The binder covered a stretch of β-strands and neighbouring loops, bordered by a helix, on a DDE-type integrase/transposase/recombinase from Actinomycetes. This surface offered aromatic side chains for packing and exposed backbone for hydrogen bonding. None of these binders was made or assayed, so all structures and binding effects are predictions.

Target sequence: MPGVITIYDFTHCRGLPSWCAIAVMDVVSRCWLATVVSPEATSTQVEVVCTRALHVLGKAHLLDDEAFLAELRGGQVPDHDEFPVLLALSDNGPQMTSSATRVFMAGARIVQHFGRPRTPNDQA

Starting minibinder, 69 residues: SERIRRMIRAELIRYFAEEDRKGPPSMDSMERIRGRFMRRNAARMTEGDGEIFTDVFDELAQKLFAKYN

Predicted starting complex, target first:
């Protein structure tokens, strides 16, 4: 049974100078997994924050499974007991839907679900 | 450097404590902490400082959320 995470992109809500932020939380445990801040707002940030989240979950070793990665590069949808490992909920912003992010997510055994992100909680 | 890390941690500890007094942590409260820090510091930060910030922020946030689980 896959885990479920939510990926929050704060870059578009900021009005701050030059720095971008992404955060990841575990939906089931409601734990904070990871954030990243960077001058760049790209798929690289998504890859970094998701890699950090996988480390916190004890699943980073999946990124080095060469047999799985070779099967994926061959164009086949892998039929593995550990696929997907995570379901990721996010908005459909450009960095989340890019080709680079989709390739990364597949290799990390993350299936993306695009929907409206959780609205930030009301101030009170 | 370790000096920079200590400075970032001390500032963030204050902001985390202020938000904790207001109530349980949320994405909004984390966004306020990050925003406050970045408004004050971003103009003088290197990418290395951003990596240090990320490590310290994650540590404090993980602890705060765990407190309320």
């Amino acid at each position: 049974m896959p885990g479920v995470i939510t990926i929050y992109d704060f870059t578009h809500c900021r009005g701050l100078p030059s720095w971008c932020a992404i955060a990841v939380m575990d939906v089931v445990s409601r734990c904070w997994l990871a954030t990243v801040v960077s001058p760049e707002a790209t798929s690289t940030q998504v890859e970094v924050v998701c890699t950090r989240a996988l480390h916190v979950l004890g699943k980073a070793h999946l990124l080095d499974d060469e047999a799985f990665l070779a099967e994926l590069r061959g164009g086949q949808v892998p039929d593995h007991d550990e696929f997907p490992v995570l379901l990721a909920l996010s908005d459909n912003g450009p960095q989340m839907t890019s080709s680079a992010t989709r390739v990364f997510m597949a290799g990390a055994r993350i299936v993306q679900h695009f929907g409206r992100p959780r609205t930030p909680n009301d101030q009170a | 450097s370790e000096r920079i890390r200590r400075m970032i941690r001390a500032e963030l500890i204050r902001y985390f404590a202020e938000e904790d007094r207001k109530g349980p942590p949320s994405m909004d409260s984390m966004e306020r902490i990050r925003g406050r820090f970045m408004r004050r510091n971003a103009a003088r930060m290197t990418e290395g400082d951003g990596e240090i910030f990320t490590d310290v922020f994650d540590e404090l946030a993980q602890k705060l959320f765990a407190k309320y689980n």

The binder's second and third helices supplied most of the starting interface, with Met27, Met30, Phe57, Ala61, Gln62 and Phe65 gathered around target Trp32. Residues below belong to the binder unless assigned to the target.

The first variant, with leucine in place of both Met30 and Gln62, was predicted to be strongly deleterious relative to the start. Both original residues had rested on target Trp32, and Gln62 had hydrogen-bonded to the backbone of target Leu33. A leucine side chain cannot make that bond, which may partly explain why no reliable binding mode emerged.

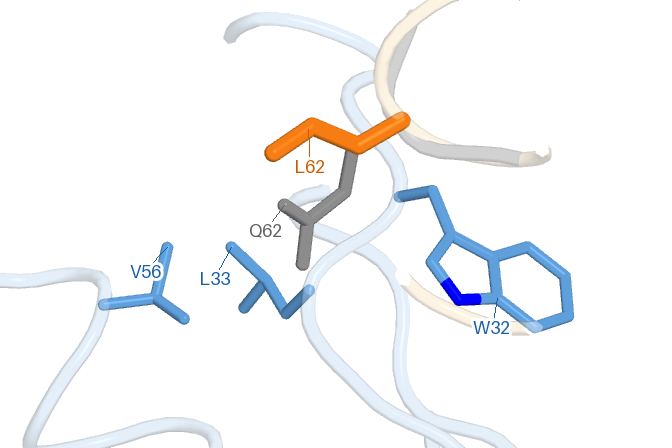
Leucine in place of Gln62, overlaid on the earlier pose, with the old side chain gray, the new one orange, and target Trp32, Leu33 and Val56 blue. Only one of the repeated predictions is pictured each time, with dashes for its possible hydrogen bonds; the text counts only contacts that most of the models share.

Glutamine in place of both Met30 and Asp58 was also predicted to be strongly deleterious. The binder could not be placed with confidence. Asp58 had hydrogen-bonded to target Trp32 and the backbone of target Thr35 while forming a salt bridge with target Arg52, so removing its charge was a plausible cause.

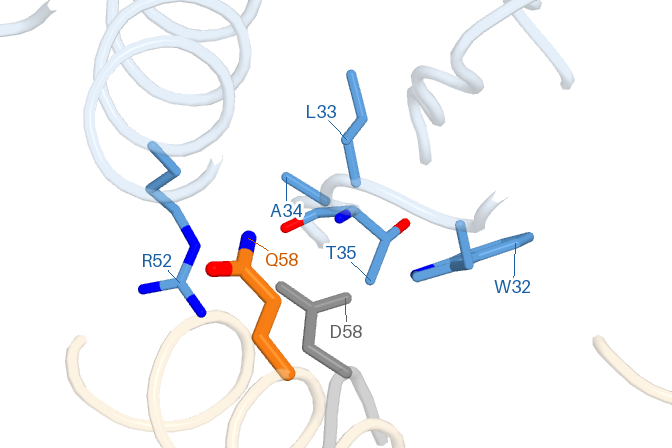
Glutamine in place of Asp58, overlaid on the earlier pose near target Trp32, Thr35 and Arg52.

With aspartate in place of Glu31 and leucine in place of Ala42, the predicted effect was severely deleterious. Glu31 had lain against target Phe10, and Ala42, in a loop, had grazed target Trp19. Without a dependable pose, the contacts could not explain the loss.

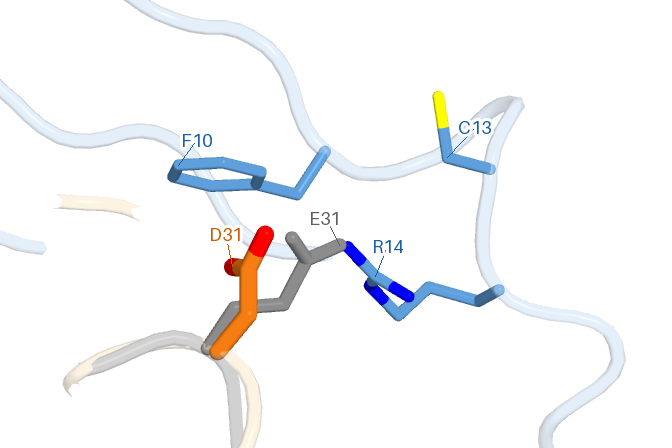
Aspartate in place of Glu31, overlaid on the earlier pose near target Phe10, Cys13 and Arg14.

Glutamine in place of Arg32, together with leucine in place of Ala42, was predicted to be highly deleterious. Again the placement was uncertain. Arg32 had made no lasting target contact, so suspicion fell on the recurring Leu42, perhaps too bulky for its loop, although it was never tried alone.

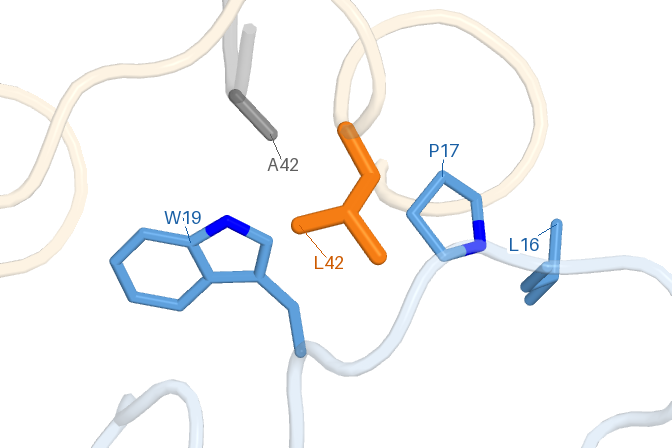
Leucine in place of Ala42, beside target Leu16, Pro17 and Trp19.

The next variant put leucine in place of Thr46 and isoleucine in place of Gln62, and was predicted to be strongly deleterious. No convincing complex formed. Loop residue Thr46 had only brushed target Trp19, whereas replacing Gln62 again removed a hydrogen-bonding partner of the target backbone, the likelier cost.

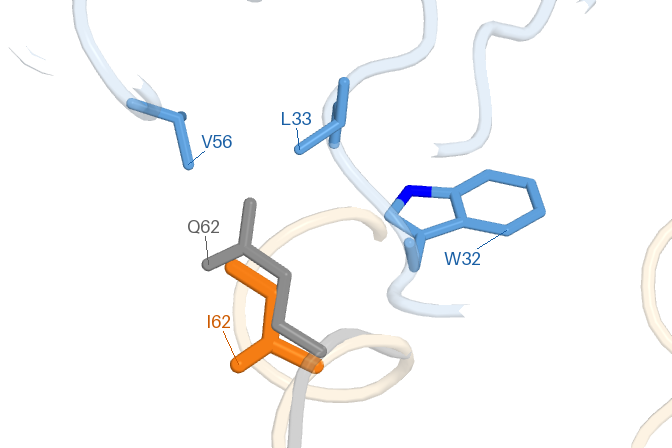
Isoleucine in place of Gln62, overlaid on the earlier pose near target Trp32, Leu33 and Val56.

For tyrosine in place of Ser26 and tryptophan in place of Thr54, the prediction was sharply deleterious. Ser26 had no stable target partner, but Thr54 had sat against target Thr35 and bonded to the backbone of target Val37. An indole may not fit so near the strand, though no trustworthy pose was available to show this.

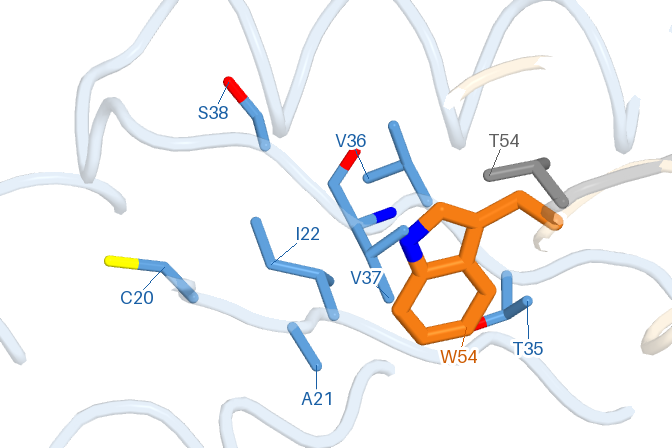
Tryptophan in place of Thr54, overlaid on the earlier pose near target Thr35, Val36 and Val37.

Valine in place of Phe57 and tryptophan in place of Ala61 were together predicted to be strongly deleterious. Both positions had touched target Trp32 from the third helix. Shrinking one and enlarging the other probably spoiled the fit around that ring, and the pose became unreliable. The starting design remained the running best.

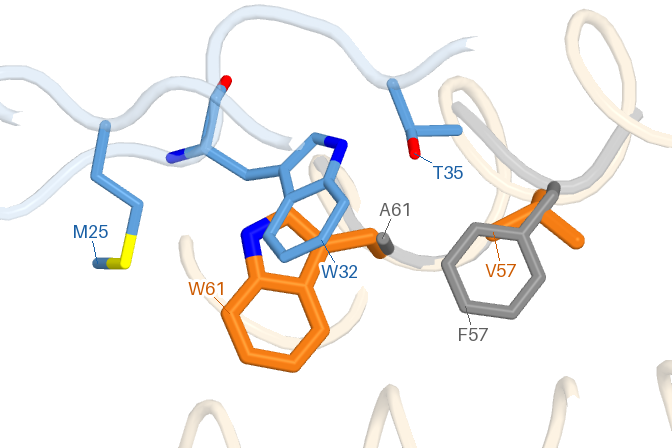
Valine in place of Phe57 and tryptophan in place of Ala61, overlaid on the earlier pose near target Met25, Trp32 and Thr35.

Isoleucine in place of Arg34 and glutamate in place of Gly35 were predicted to be strongly beneficial. Ile34 kept the arginine's contact with target Ala21 and added target Phe10, while Glu35 reached target Arg14, where glycine had held no steady contact. Asp58 gained a hydrogen bond to target Thr35, although Arg39, Glu47 and Thr54 lost some packing. A hydrophobic side chain on a nonpolar patch and an acid near an arginine could each have helped. Both mutations entered the running best.

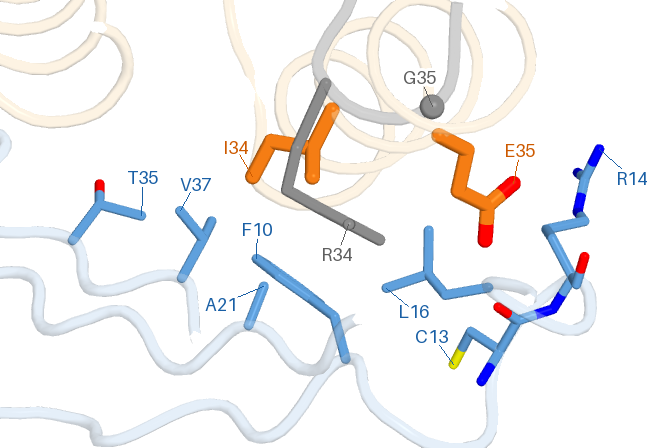
Isoleucine in place of Arg34 and glutamate in place of Gly35, with target Phe10, Arg14 and Ala21.

On that background, serine in place of Met30 with tyrosine in place of Glu31 was predicted to be neutral. Ser30 still touched target Trp32, and Tyr31 added target Leu16 to the existing contact with target Phe10. Met27 gained target Ala23, but Ile34 left target Phe10. The changes may have balanced, and neither mutation was kept.

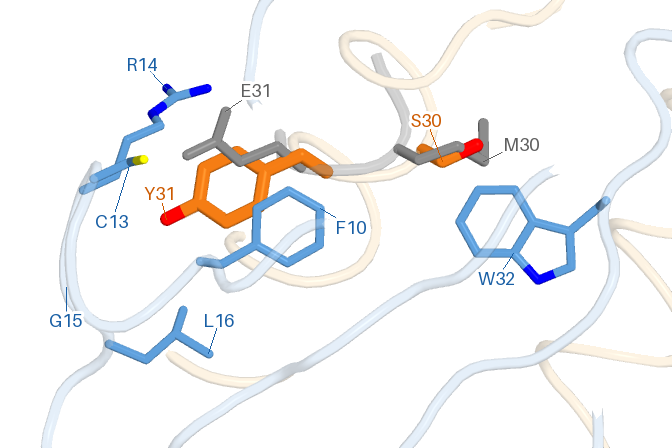
Serine in place of Met30 and tyrosine in place of Glu31, with target Phe10, Leu16 and Trp32.

Phenylalanine in place of Glu35, paired with isoleucine in place of Ala61, was predicted to be severely deleterious. Position 35 switched from target Arg14 to target Phe10. Ile61 still met target Trp32, but Asp58 lost hydrogen bonds to the side chains of target Trp32 and Thr35. New packing elsewhere apparently could not replace these polar contacts.

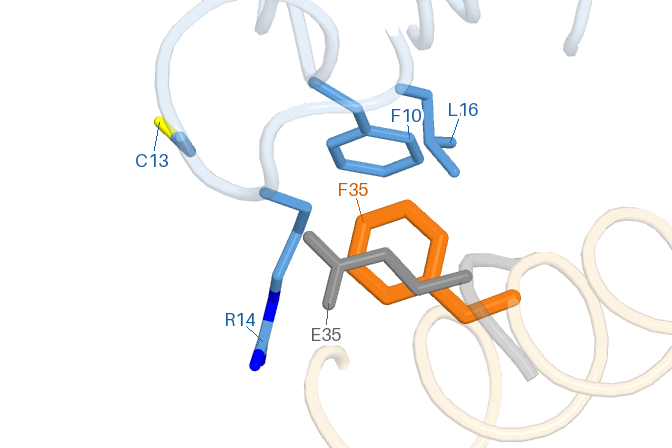
Phenylalanine in place of Glu35, near target Phe10, Arg14 and Leu16.

A variant with valine in place of Pro25 and glutamine in place of Glu47 was predicted to be deleterious. Val25 made a new, glancing contact with target Arg30, and position 47 lost its faint touch on target Trp19. Such small changes did not explain the outcome, though proline may have steadied its loop.

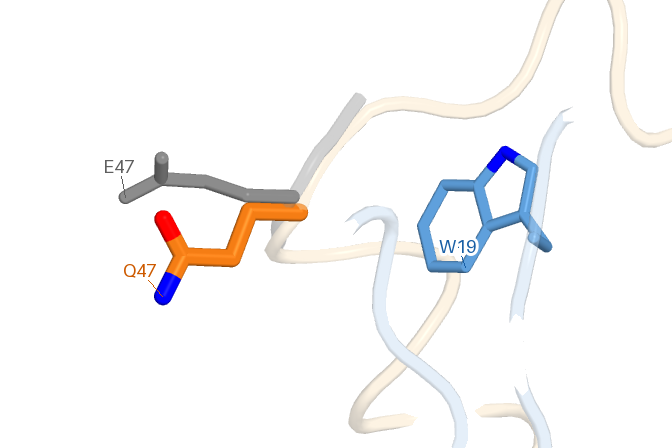
Glutamine in place of Glu47, near target Trp19.

Asparagine in place of Thr54 and glutamine in place of Asn69 were predicted to be beneficial. In the running best, Thr54 had only skimmed the surface. Asn54 settled against target Thr35 and Val36, hydrogen-bonded to the backbone of target Val37, and used its own backbone to bond to target Arg52. The terminal residue traded a light touch on target Ser29 for a hydrogen bond to the backbone of target Arg30, and Glu47 regained target Pro39. Either amide's extra reach may have helped, and both were carried into the new running best.

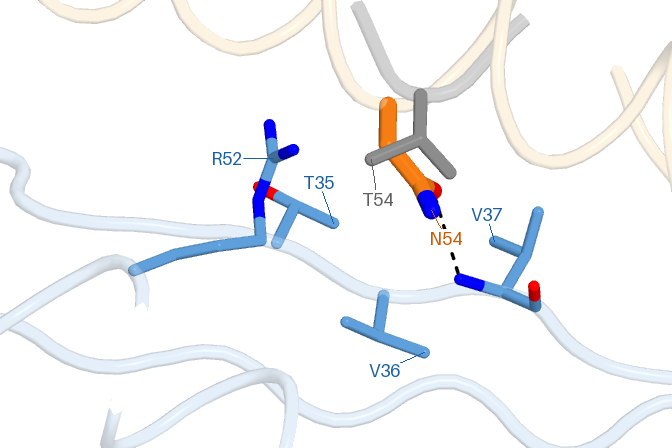
Asparagine in place of Thr54, with target Thr35, Val36, Val37 and Arg52.

With tyrosine in place of Phe53 and glutamate in place of Gln62, the predicted effect was strongly deleterious. Tyr53 stayed on target Val37, but Glu62 scarcely reached target Trp32 and lost the bond to the backbone of target Leu33. Met27 also left target Met25, and Asn54 lost its bond to target Arg52. Charged glutamate cannot donate a hydrogen bond as glutamine does, which may have contributed.

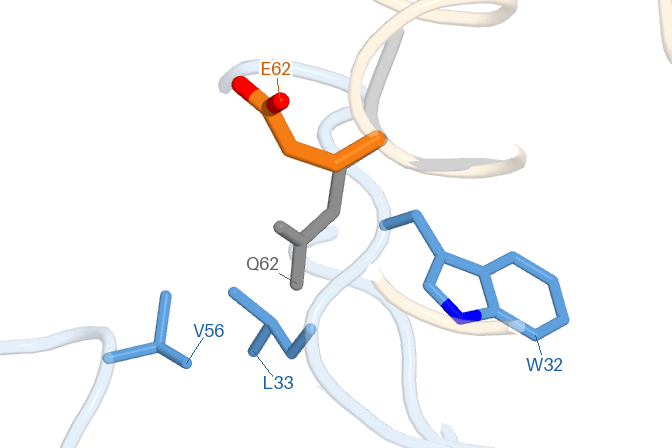
Glutamate in place of Gln62, near target Trp32, Leu33 and Val56.

Aspartate in place of Glu31 and histidine in place of Gln62 were predicted to be neutral, and were not retained. Asp31 kept the contact with target Phe10, while His62 bonded to the target backbone at Trp32 instead of Leu33. Ile34 gained packing as Met45 and Glu47 lost some. Unlike leucine, isoleucine or glutamate, histidine offered position 62 a hydrogen-bond donor, possibly explaining its tolerance.

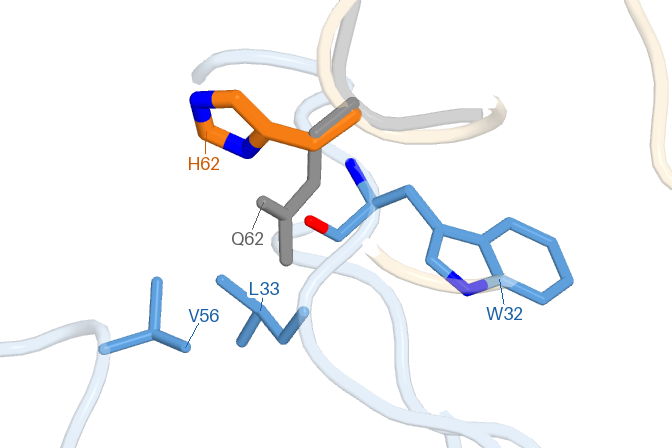
Histidine in place of Gln62, near target Trp32, Leu33 and Val56.

Combining aspartate in place of Glu31 with glutamate in place of Asp58 was predicted to be deleterious. Asp31 added a hydrogen bond to target His12. Glu58 preserved the salt bridge and the backbone bond, but lost the hydrogen bonds to the side chains of target Trp32 and Thr35. Since Asp31 had just appeared in a neutral variant, the longer acid at 58 was the likelier cause.

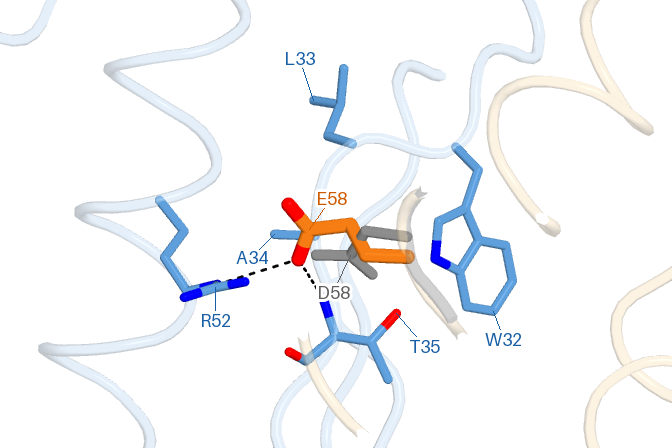
Glutamate in place of Asp58, with target Trp32, Thr35 and Arg52.

For arginine in place of both Ala61 and Phe65, the prediction was highly deleterious. Arg61 added bonds to the target backbone at Trp32 and Leu33, but position 65 left target Met25 and Trp32 for target Cys31. The binder shifted, separating Met27 from target Phe10 and breaking the bond between Asp58 and target Trp32. Long, charged side chains seemed ill suited to this largely nonpolar patch.

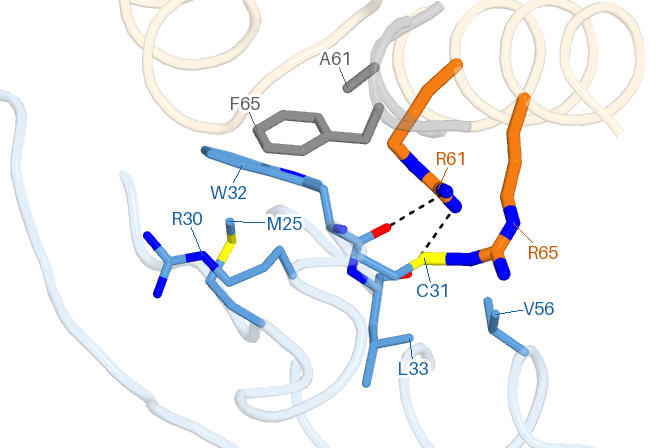
Arginine in place of Ala61 and Phe65, with target Met25, Cys31, Trp32 and Leu33.

Tyrosine in place of Phe53 with serine in place of Asn54 was predicted to be strongly deleterious. No credible pose remained. Serine may have been too short to reproduce the asparagine's strand contacts. Tyr53, which added a hydroxyl to the ring that had rested on target Val37, was also suspect, having appeared in two deleterious variants.

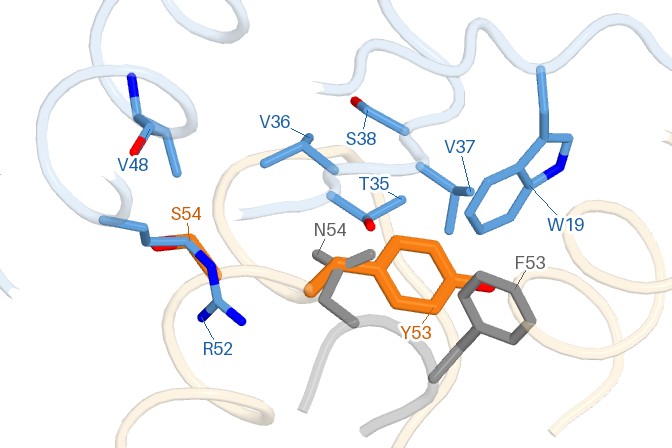
Tyrosine in place of Phe53 and serine in place of Asn54, overlaid on the earlier pose near target Thr35, Val37 and Arg52.

The best design overall carried isoleucine in place of Arg34, glutamate in place of Gly35, asparagine in place of Thr54 and glutamine in place of Asn69. Together these were predicted to be strongly beneficial relative to the start, with a confidently modelled interface.

Final sequence: SERIRRMIRAELIRYFAEEDRKGPPSMDSMERIIERFMRRNAARMTEGDGEIFNDVFDELAQKLFAKYQ

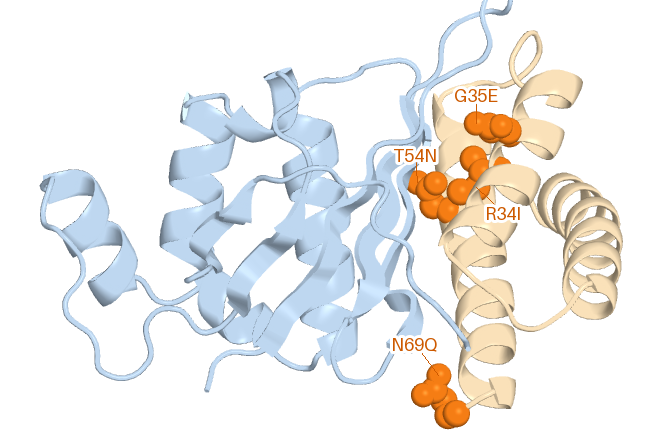
The whole final complex, with the target pale blue, the binder pale orange and side chains that differ from the start as orange spheres.

The predictions favored a binder that surrounded target Trp32 with nonpolar side chains, notably Met27, the aromatic Phe57 and Phe65, and a small Ala61, with Phe53 on target Val37. Along the target strand they favored closely fitted polar groups: asparagine at binder position 54, aspartate at 58 facing target Arg52, a donor such as glutamine or histidine at 62, and glutamine at 69. On the second helix they preferred hydrophobic Ile34 near target Phe10 and acidic Glu35 near target Arg14, with some latitude at 30 and 31.

Because mutations came in pairs, each single-position preference remained an inference. Within that limit, the predictions argued against bulk at binder positions 42, 54 and 61, tyrosine at 53, losing the rings at 57 and 65, changing the length or charge of Asp58, and removing the hydrogen-bond donor at 62.